# Antibody Fv variants against a Phycisphaerae HMA domain-containing protein

Target, an HMA domain-containing protein from Phycisphaerae: MERGPLIQVLEEMVGSTKELDLHMTGASETVELRNVEKVEALISQHGIRVTTKQNVIYIDASHVSMAWQTRL

Starting Fv, numbered sequentially along each chain: VH: QVQLVQSGAEVKKPGASVKVSCKAFGYIFTFFRVHWVRQAPGQGLEWVGWINPYDGDTNYAQKFQGRVTMTRDTSISTAYMELSRLRSDDTAVYYCARLRYIGGRLDIWGQGTMVTVSS VL: DIQMTQSPSSVSASVGDRVTIACRASESIDFDLNWYQQRPGKAPQLLIYAADRLQSGVPSRFSGSGSGTDFTLTINSLQPEDFATYYCQQGYTGRVTFGGGTKLEIK

Modelled complex:
Amino acid sequence: MERGPLIQVLEEMVGSTKELDLHMTGASETVELRNVEKVEALISQHGIRVTTKQNVIYIDASHVSMAWQTRL
Amino acid sequence: QVQLVQSGAEVKKPGASVKVSCKAFGYIFTFFRVHWVRQAPGQGLEWVGWINPYDGDTNYAQKFQGRVTMTRDTSISTAYMELSRLRSDDTAVYYCARLRYIGGRLDIWGQGTMVTVSS
Amino acid sequence: DIQMTQSPSSVSASVGDRVTIACRASESIDFDLNWYQQRPGKAPQLLIYAADRLQSGVPSRFSGSGSGTDFTLTINSLQPEDFATYYCQQGYTGRVTFGGGTKLEIK
Repeated sequence: MERGPLIQVLEEMVGSTKELDLHMTGASETVELRNVEKVEALISQHGIRVTTKQNVIYIDASHVSMAWQTRL
Repeated sequence: QVQLVQSGAEVKKPGASVKVSCKAFGYIFTFFRVHWVRQAPGQGLEWVGWINPYDGDTNYAQKFQGRVTMTRDTSISTAYMELSRLRSDDTAVYYCARLRYIGGRLDIWGQGTMVTVSS
Repeated sequence: DIQMTQSPSSVSASVGDRVTIACRASESIDFDLNWYQQRPGKAPQLLIYAADRLQSGVPSRFSGSGSGTDFTLTINSLQPEDFATYYCQQGYTGRVTFGGGTKLEIK
């Protein structure tokens, strides 16, 4: 997935209780996220830092095939 | 298929150090924190700390500050926990486990590594 | 750090019984409460996460409830394989903590 569109989806979660599932390329498992507070593009081409209430999470956009909101 | 495989049992003398490895299979290692949890014989679960495999950032339980070091090697998808200045009450099974971000749950655990500290 | 208090520390029950185990947090953890089963000599296994969500592959006789500080695990119609130790764990902070455990024994 391109980094820009993924950042836009993640930024829509800021300040909400939305849940997002990230589908990884070539894997059956997802990375689920909630309580997103901040989204930052890293200096790398594909890197994203996601700050949640509980965690700092680093995502490589090139490993993400789809993003899906699963809870409103 | 998704699993964490730990290094074998260790027997150490007081004052020594131990380094336990935890190799990840079947998932993107850098996406999930790895937690370390220990269990002394007949006792409950005790959190030791976590490492973020992406950047190597760590957070340790207060009781282990200054004695524990967590590292990782992303090229082989392996996390490490080193505990120094061992004493007899460090005798425990040491588990690694993967954190998932909904609920802060530990969904996959290694098989455990028995560390015995005896004089 | 957030303290987790489990009760009872042990319970005796028979196959077919309904058992409830309580977990209390020292401060609100919203719904970030997880339950684990541990058989002797084995690693813990996740049963319930986020208070009431059933982990994949876990039988539906297990259920969880609660929010804030007070949580319960319920096992309906106990089976022989359910005799184990159960732990709660908060994931609200990055510094996870566990309850003291509840040993479920055959009566």

All structures and binding effects described here are computed predictions rather than experimental measurements.

## Heavy-chain p.Tyr101Leu

In the p.Tyr101Leu mutant, predicted recognition of the target is poorer than in the starting Fv, which remains the parent sequence. The CDR-H3 tyrosine rests against target Val31, Asn55 and Ile57. The leucine mutant cannot be placed reliably, so its contacts offer no explanation.

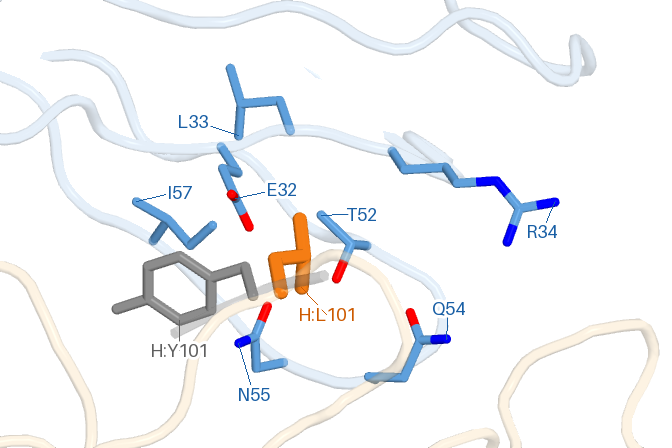
Heavy-chain p.Tyr101Leu, with the old side chain in gray, the new one in orange and target residues, including Asn55 and Ile57, in blue. Throughout, dashed lines are the polar contacts of just the one model drawn; the text counts only contacts that most of the models share.

## Heavy-chain p.Arg33Asn

Versus the parent sequence, the p.Arg33Asn mutant is predicted to be a far stronger binder, and the edit is carried forward. The CDR-H1 arginine lies against target Asn55 and hydrogen-bonds to it, whereas asparagine only grazes it. Light-chain Phe31 also loses contact with target Arg34. These losses do not explain the gain, though a long, charged side chain may be costly to accommodate here.

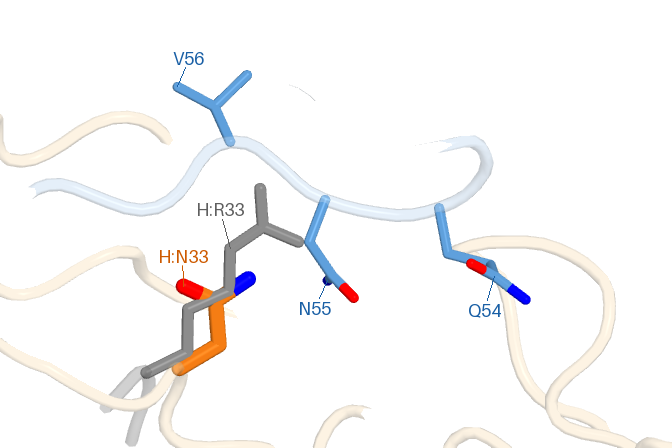
Heavy-chain p.Arg33Asn beside target Gln54, Asn55 and Val56.

## Heavy-chain p.Asn52Leu

The binder with p.Asn52Leu is expected to bind far less avidly than the parent sequence, so the edit is dropped. The CDR-H2 asparagine hydrogen-bonds to the backbone of target Val56, in a strand. Leucine nestles against target Val56 and Tyr58 but cannot form that bond, probably leaving a polar backbone group without a partner.

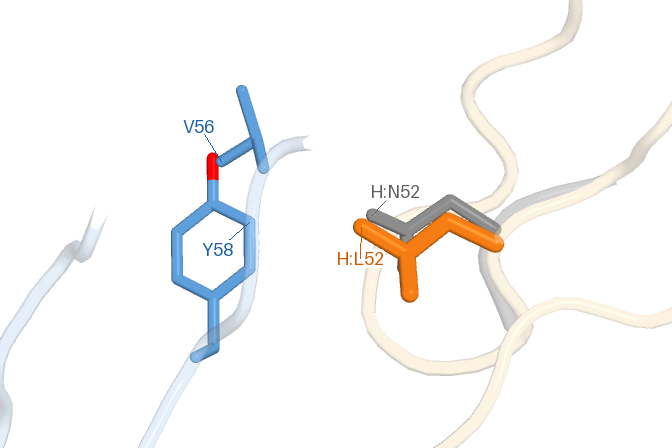
Heavy-chain p.Asn52Leu beside target Val56 and Tyr58.

## Heavy-chain p.Tyr101Ile

For p.Tyr101Ile, the prediction is essentially no change in binding, and the parent sequence stands. Isoleucine keeps the tyrosine's contacts with target Leu33 and Asn55 but exchanges Val31 and Ile57 for Glu32 and Arg34. Nearby, the heavy-chain Ile102 backbone gains a hydrogen bond to target Glu32, while heavy-chain Phe32 leaves target Val31. Gains and losses appear to cancel.

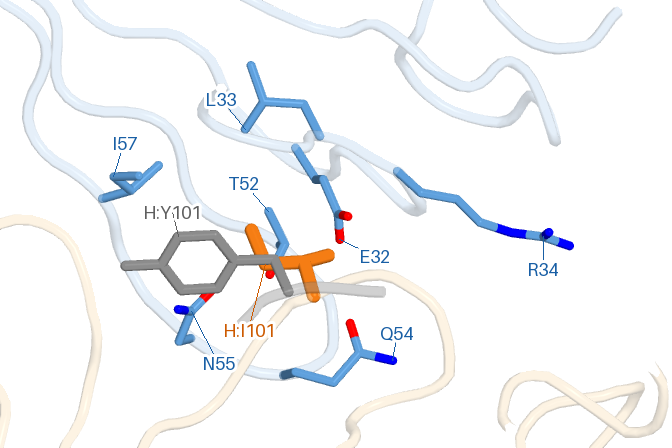
Heavy-chain p.Tyr101Ile among target Glu32, Leu33, Arg34 and Asn55.

## Heavy-chain p.Phe31Tyr

Carrying p.Phe31Tyr, the Fv is predicted to bind better than the parent sequence, and the edit is kept. Either ring at this CDR-H1 position sits against target Met24 and Val31. The added hydroxyl also hydrogen-bonds to target His63, which plausibly helps because the nonpolar fit is preserved.

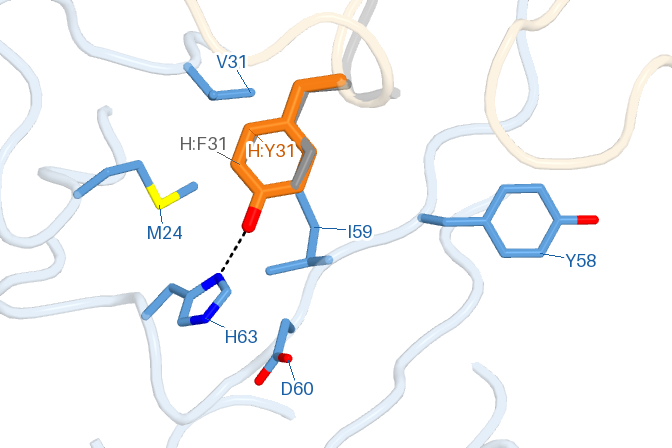
Heavy-chain p.Phe31Tyr with target Met24, Val31 and His63.

## Heavy-chain p.Asn52Pro and light-chain p.Arg53Ser

With p.Asn52Pro and p.Arg53Ser, computed recognition is far poorer than in the parent sequence, and neither edit is kept. Beforehand, heavy-chain Asn52 bonds to the target Val56 backbone, and light-chain Arg53 in CDR-L2 forms a salt bridge with target Glu19, close to the like-charged target Arg34 and Arg71. The mutant yields no dependable structure. Losing the backbone bond would fit the heavy-chain p.Asn52Leu result, but either edit could be responsible.

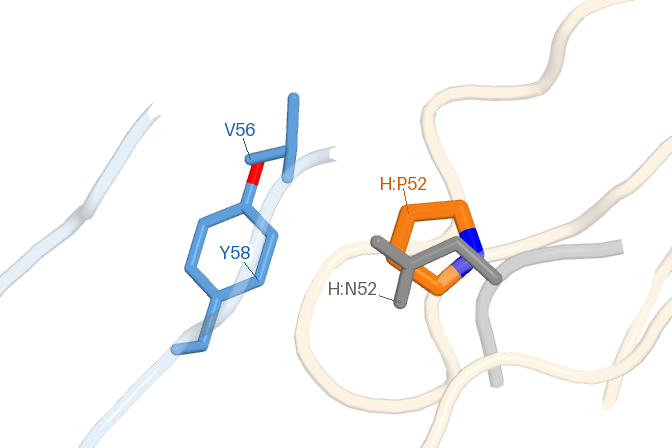
Heavy-chain p.Asn52Pro near target Val56 and Tyr58.

## Heavy-chain p.Arg98Tyr and light-chain p.Tyr92Asn

Versus the parent sequence, the mutant with p.Arg98Tyr and p.Tyr92Asn is modelled as about equally good, and it is not adopted. Heavy-chain position 98 in CDR-H3 trades a salt bridge with target Glu29 for a hydrogen bond. In CDR-L3, light-chain Asn92 hydrogen-bonds to target Lys53, where tyrosine leaned, and retains its backbone bond to target Gln54. Heavy-chain Val2 and Tyr27 come against target Glu29, perhaps offsetting the lost charge pair.

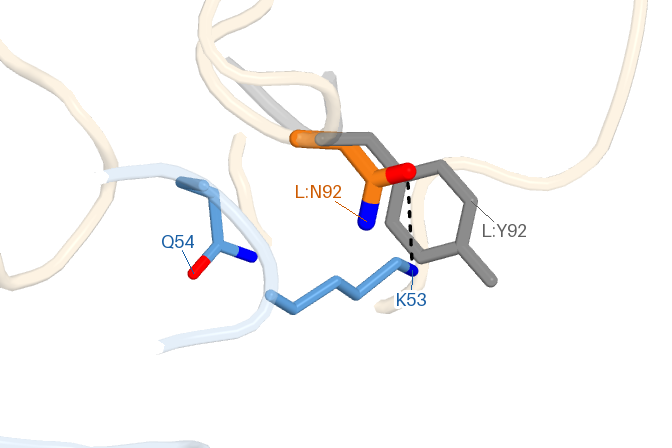
Light-chain p.Tyr92Asn beside target Lys53 and Gln54.

## Heavy-chain p.Tyr101Ser and light-chain p.Tyr92Phe

The binder with p.Tyr101Ser and p.Tyr92Phe is expected to bind about as avidly as the parent sequence, which is retained. Heavy-chain Ser101 gives up the ring's contacts with target Val31, Asn55 and Ile57 but hydrogen-bonds to the target Glu32 backbone. Light-chain Phe92 stays against target Lys53 without the backbone bond to Gln54. The tie suggests that heavy-chain position 101 can do without a ring.

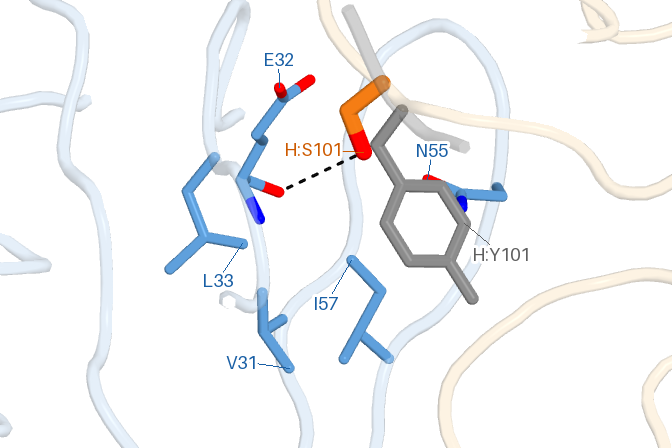
Heavy-chain p.Tyr101Ser with target Val31, Glu32, Asn55 and Ile57.

## Heavy-chain p.Arg100Lys and p.Ile102Tyr

Together, p.Arg100Lys and p.Ile102Tyr give a far worse predicted binder, and both CDR-H3 edits are dropped. Lysine preserves the arginine's salt bridges with target Glu29 and Glu32 and its bond to the Thr30 backbone. Tyrosine loses the isoleucine's contact with target Leu33 but adds hydrogen bonds to target Leu20, Asp21 and Glu32. Heavy-chain Tyr101 shifts off target Val31 and Ile57. The contacts do not clearly explain so large a loss or single out either edit.

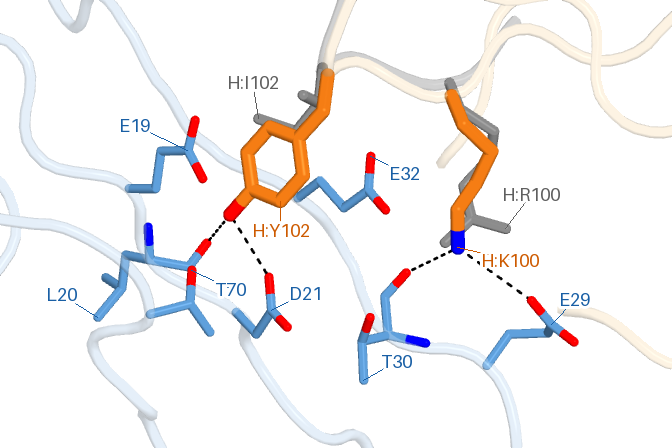
Heavy-chain p.Arg100Lys and p.Ile102Tyr with target Glu19, Leu20, Asp21, Glu29, Thr30 and Glu32.

## Heavy-chain p.Tyr101Phe

Carrying p.Tyr101Phe, the Fv is computed to bind much like the parent sequence, so tyrosine stays. Phenylalanine still meets target Asn55 and Ile57, and touches Leu33 and Thr52 in place of Val31, so the hydroxyl seems dispensable here. The bond between heavy-chain Tyr31 and target His63 also disappears, suggesting that other contacts can compensate for it.

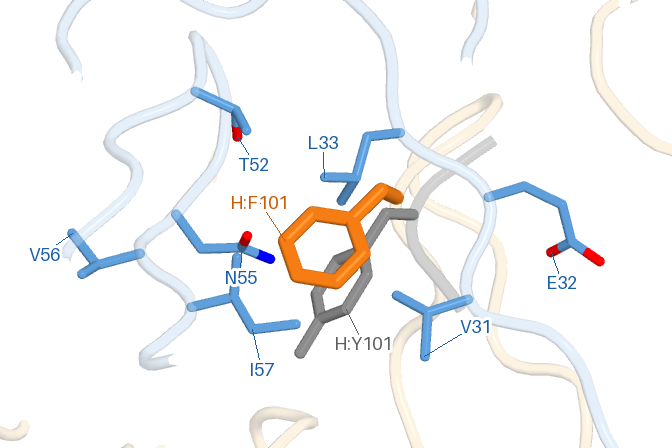
Heavy-chain p.Tyr101Phe among target Val31, Leu33, Thr52, Asn55 and Ile57.

## Heavy-chain p.Leu99Tyr and light-chain p.Tyr92Trp

In the mutant with p.Leu99Tyr and p.Tyr92Trp, predicted recognition is poorer than in the parent sequence, and both edits are discarded. Heavy-chain position 99 in CDR-H3 only skims the target with either residue. Light-chain Trp92 keeps the tyrosine's contacts and adds a backbone hydrogen bond to target Lys53. However, heavy-chain Phe32 and Tyr101 leave target Val31, and heavy-chain Tyr31 loses target His63. The extra bulk may alter how the Fv sits.

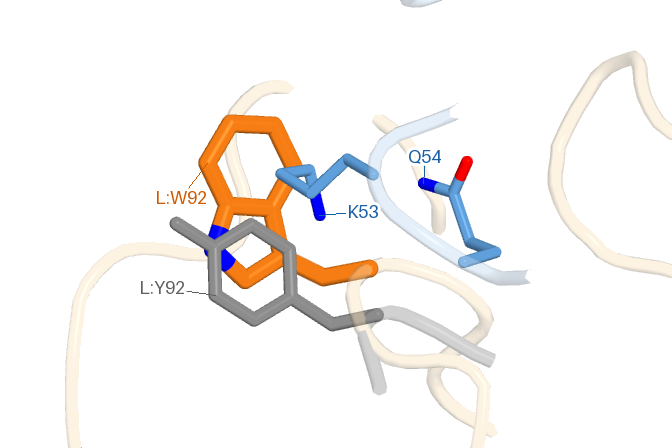
Light-chain p.Tyr92Trp beside target Lys53 and Gln54.

## Heavy-chain p.Tyr54Asn and light-chain p.Gly94Asn

Versus the parent sequence, the mutant with p.Tyr54Asn and p.Gly94Asn is predicted to be the weaker binder and is set aside. Heavy-chain Asn54 in CDR-H2 still touches target Tyr58, while light-chain Asn94 in CDR-L3 meets target Gln54, which glycine scarcely reaches. An amide may cover target Tyr58 less well than a ring does, and heavy-chain Tyr31 loses target Val31 and His63, but the effects of the edits cannot be separated.

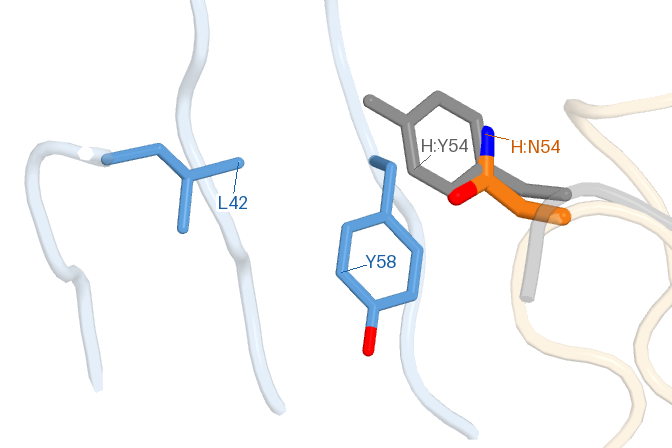
Heavy-chain p.Tyr54Asn near target Leu42 and Tyr58.

## Heavy-chain p.Tyr101Thr and light-chain p.Phe31Asp

The binder with p.Tyr101Thr and p.Phe31Asp is expected to bind more avidly than the parent sequence, and both edits are carried forward. Heavy-chain Thr101 leaves target Val31 and Ile57, fits against Glu32 and Thr52, and hydrogen-bonds to Asn55 and the Glu32 backbone. In CDR-L1, light-chain Asp31 replaces a ring contact with target Arg34 by a salt bridge. Better polar pairing at either site could account for the gain.

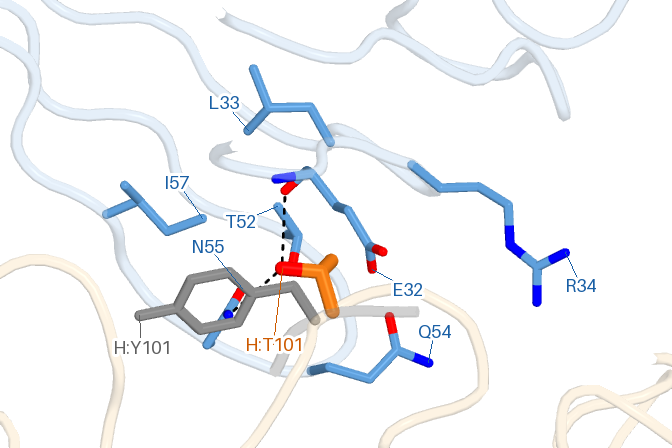
Heavy-chain p.Tyr101Thr with target Glu32, Thr52 and Asn55.

## Light-chain p.Asp31Pro

For p.Asp31Pro, computed binding is about unchanged, and aspartate stays. Proline only brushes target Arg34, so the salt bridge disappears, as do those from light-chain Asp30 to target Lys53 and light-chain Asp32 to target Arg34. These charge pairs seem to add little overall, perhaps because water competes for them. That hints, without proof, that the preceding gain comes from heavy-chain Thr101 or from removing light-chain Phe31.

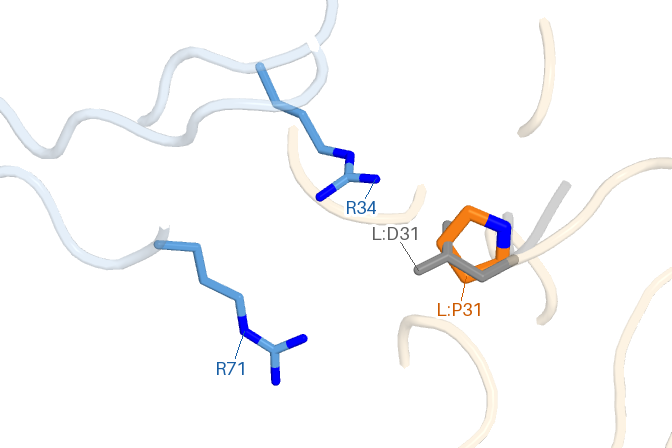
Light-chain p.Asp31Pro near target Arg34 and Arg71.

## Heavy-chain p.Arg100Ser and p.Ile102Asp

Carrying p.Arg100Ser and p.Ile102Asp, the Fv is predicted to bind worse than the parent sequence, and neither edit is kept. Serine forfeits the arginine's salt bridges with target Glu29 and Glu32 and its hydrogen bonds to Thr30. Aspartate gains a salt bridge with target Arg34 but loses the isoleucine's contact with Glu19. Removing positive charge and adding negative charge beside these glutamates is a plausible cause, though neither edit is isolated.

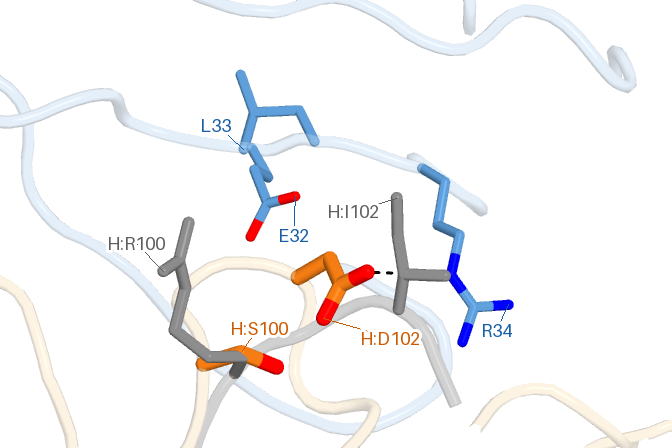
Heavy-chain p.Arg100Ser and p.Ile102Asp with target Glu32, Leu33 and Arg34, the old binder superposed on the new pose.

## Heavy-chain p.Gly26Tyr

In the p.Gly26Tyr mutant, predicted recognition roughly equals that of the parent sequence, so glycine stays. This CDR-H1 glycine lies at the fringe of target Ser28 and Glu29, and tyrosine hardly reaches Ser28, which probably explains the lack of effect. Heavy-chain Tyr27 leaves target Glu29 and heavy-chain Arg100 loses a bond to target Thr30, at no evident cost.

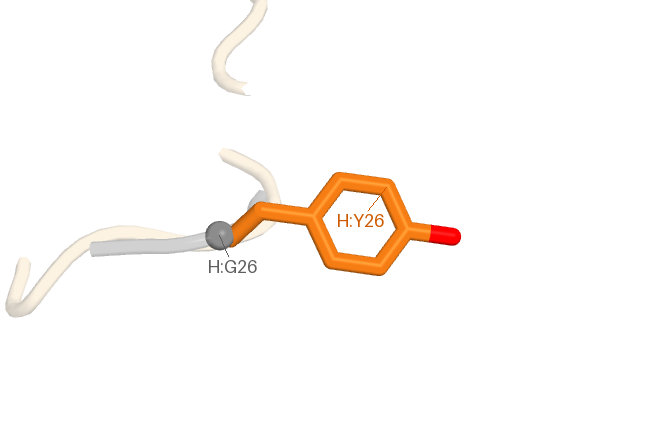
Heavy-chain p.Gly26Tyr, with no target residue near enough to be drawn.

## Heavy-chain p.Phe31Tyr, p.Arg33Asn and p.Tyr101Thr with light-chain p.Phe31Asp

The best design overall combines these edits. It is predicted to bind far better than the starting Fv, and its interface is modelled with confidence.

Final Fv: VH: QVQLVQSGAEVKKPGASVKVSCKAFGYIFTYFNVHWVRQAPGQGLEWVGWINPYDGDTNYAQKFQGRVTMTRDTSISTAYMELSRLRSDDTAVYYCARLRTIGGRLDIWGQGTMVTVSS VL: DIQMTQSPSSVSASVGDRVTIACRASESIDDDLNWYQQRPGKAPQLLIYAADRLQSGVPSRFSGSGSGTDFTLTINSLQPEDFATYYCQQGYTGRVTFGGGTKLEIK

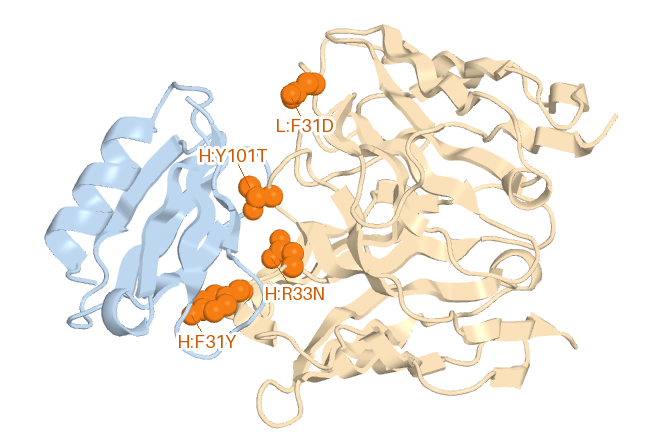
The final complex, with the target in pale blue, the binder in pale orange and side chains that differ from the start as orange spheres.

The predictions favor a CDR-H3 that brings positive charge to target Glu29 and Glu32, with heavy-chain Arg100 supported by Arg98 and Arg105, and the aliphatic Ile102 alongside. Heavy-chain position 101 accepts several side chains, with threonine in the best combination, while leucine fares worse in the starting background.

Elsewhere on the heavy chain, they favor Asn52 bonding to the target Val56 backbone, Tyr31 over target Met24 and Val31, the compact, neutral Asn33 near target Asn55, and probably an aromatic residue at 54 against target Tyr58. Light-chain aspartates complement target Arg34 and Lys53, although light-chain Asp31 appears replaceable.

The predictions disfavor arginine at heavy-chain 33, replacing heavy-chain Asn52, changing heavy-chain Arg100 and Ile102 together, and enlarging heavy-chain 99 and light-chain 92 at once.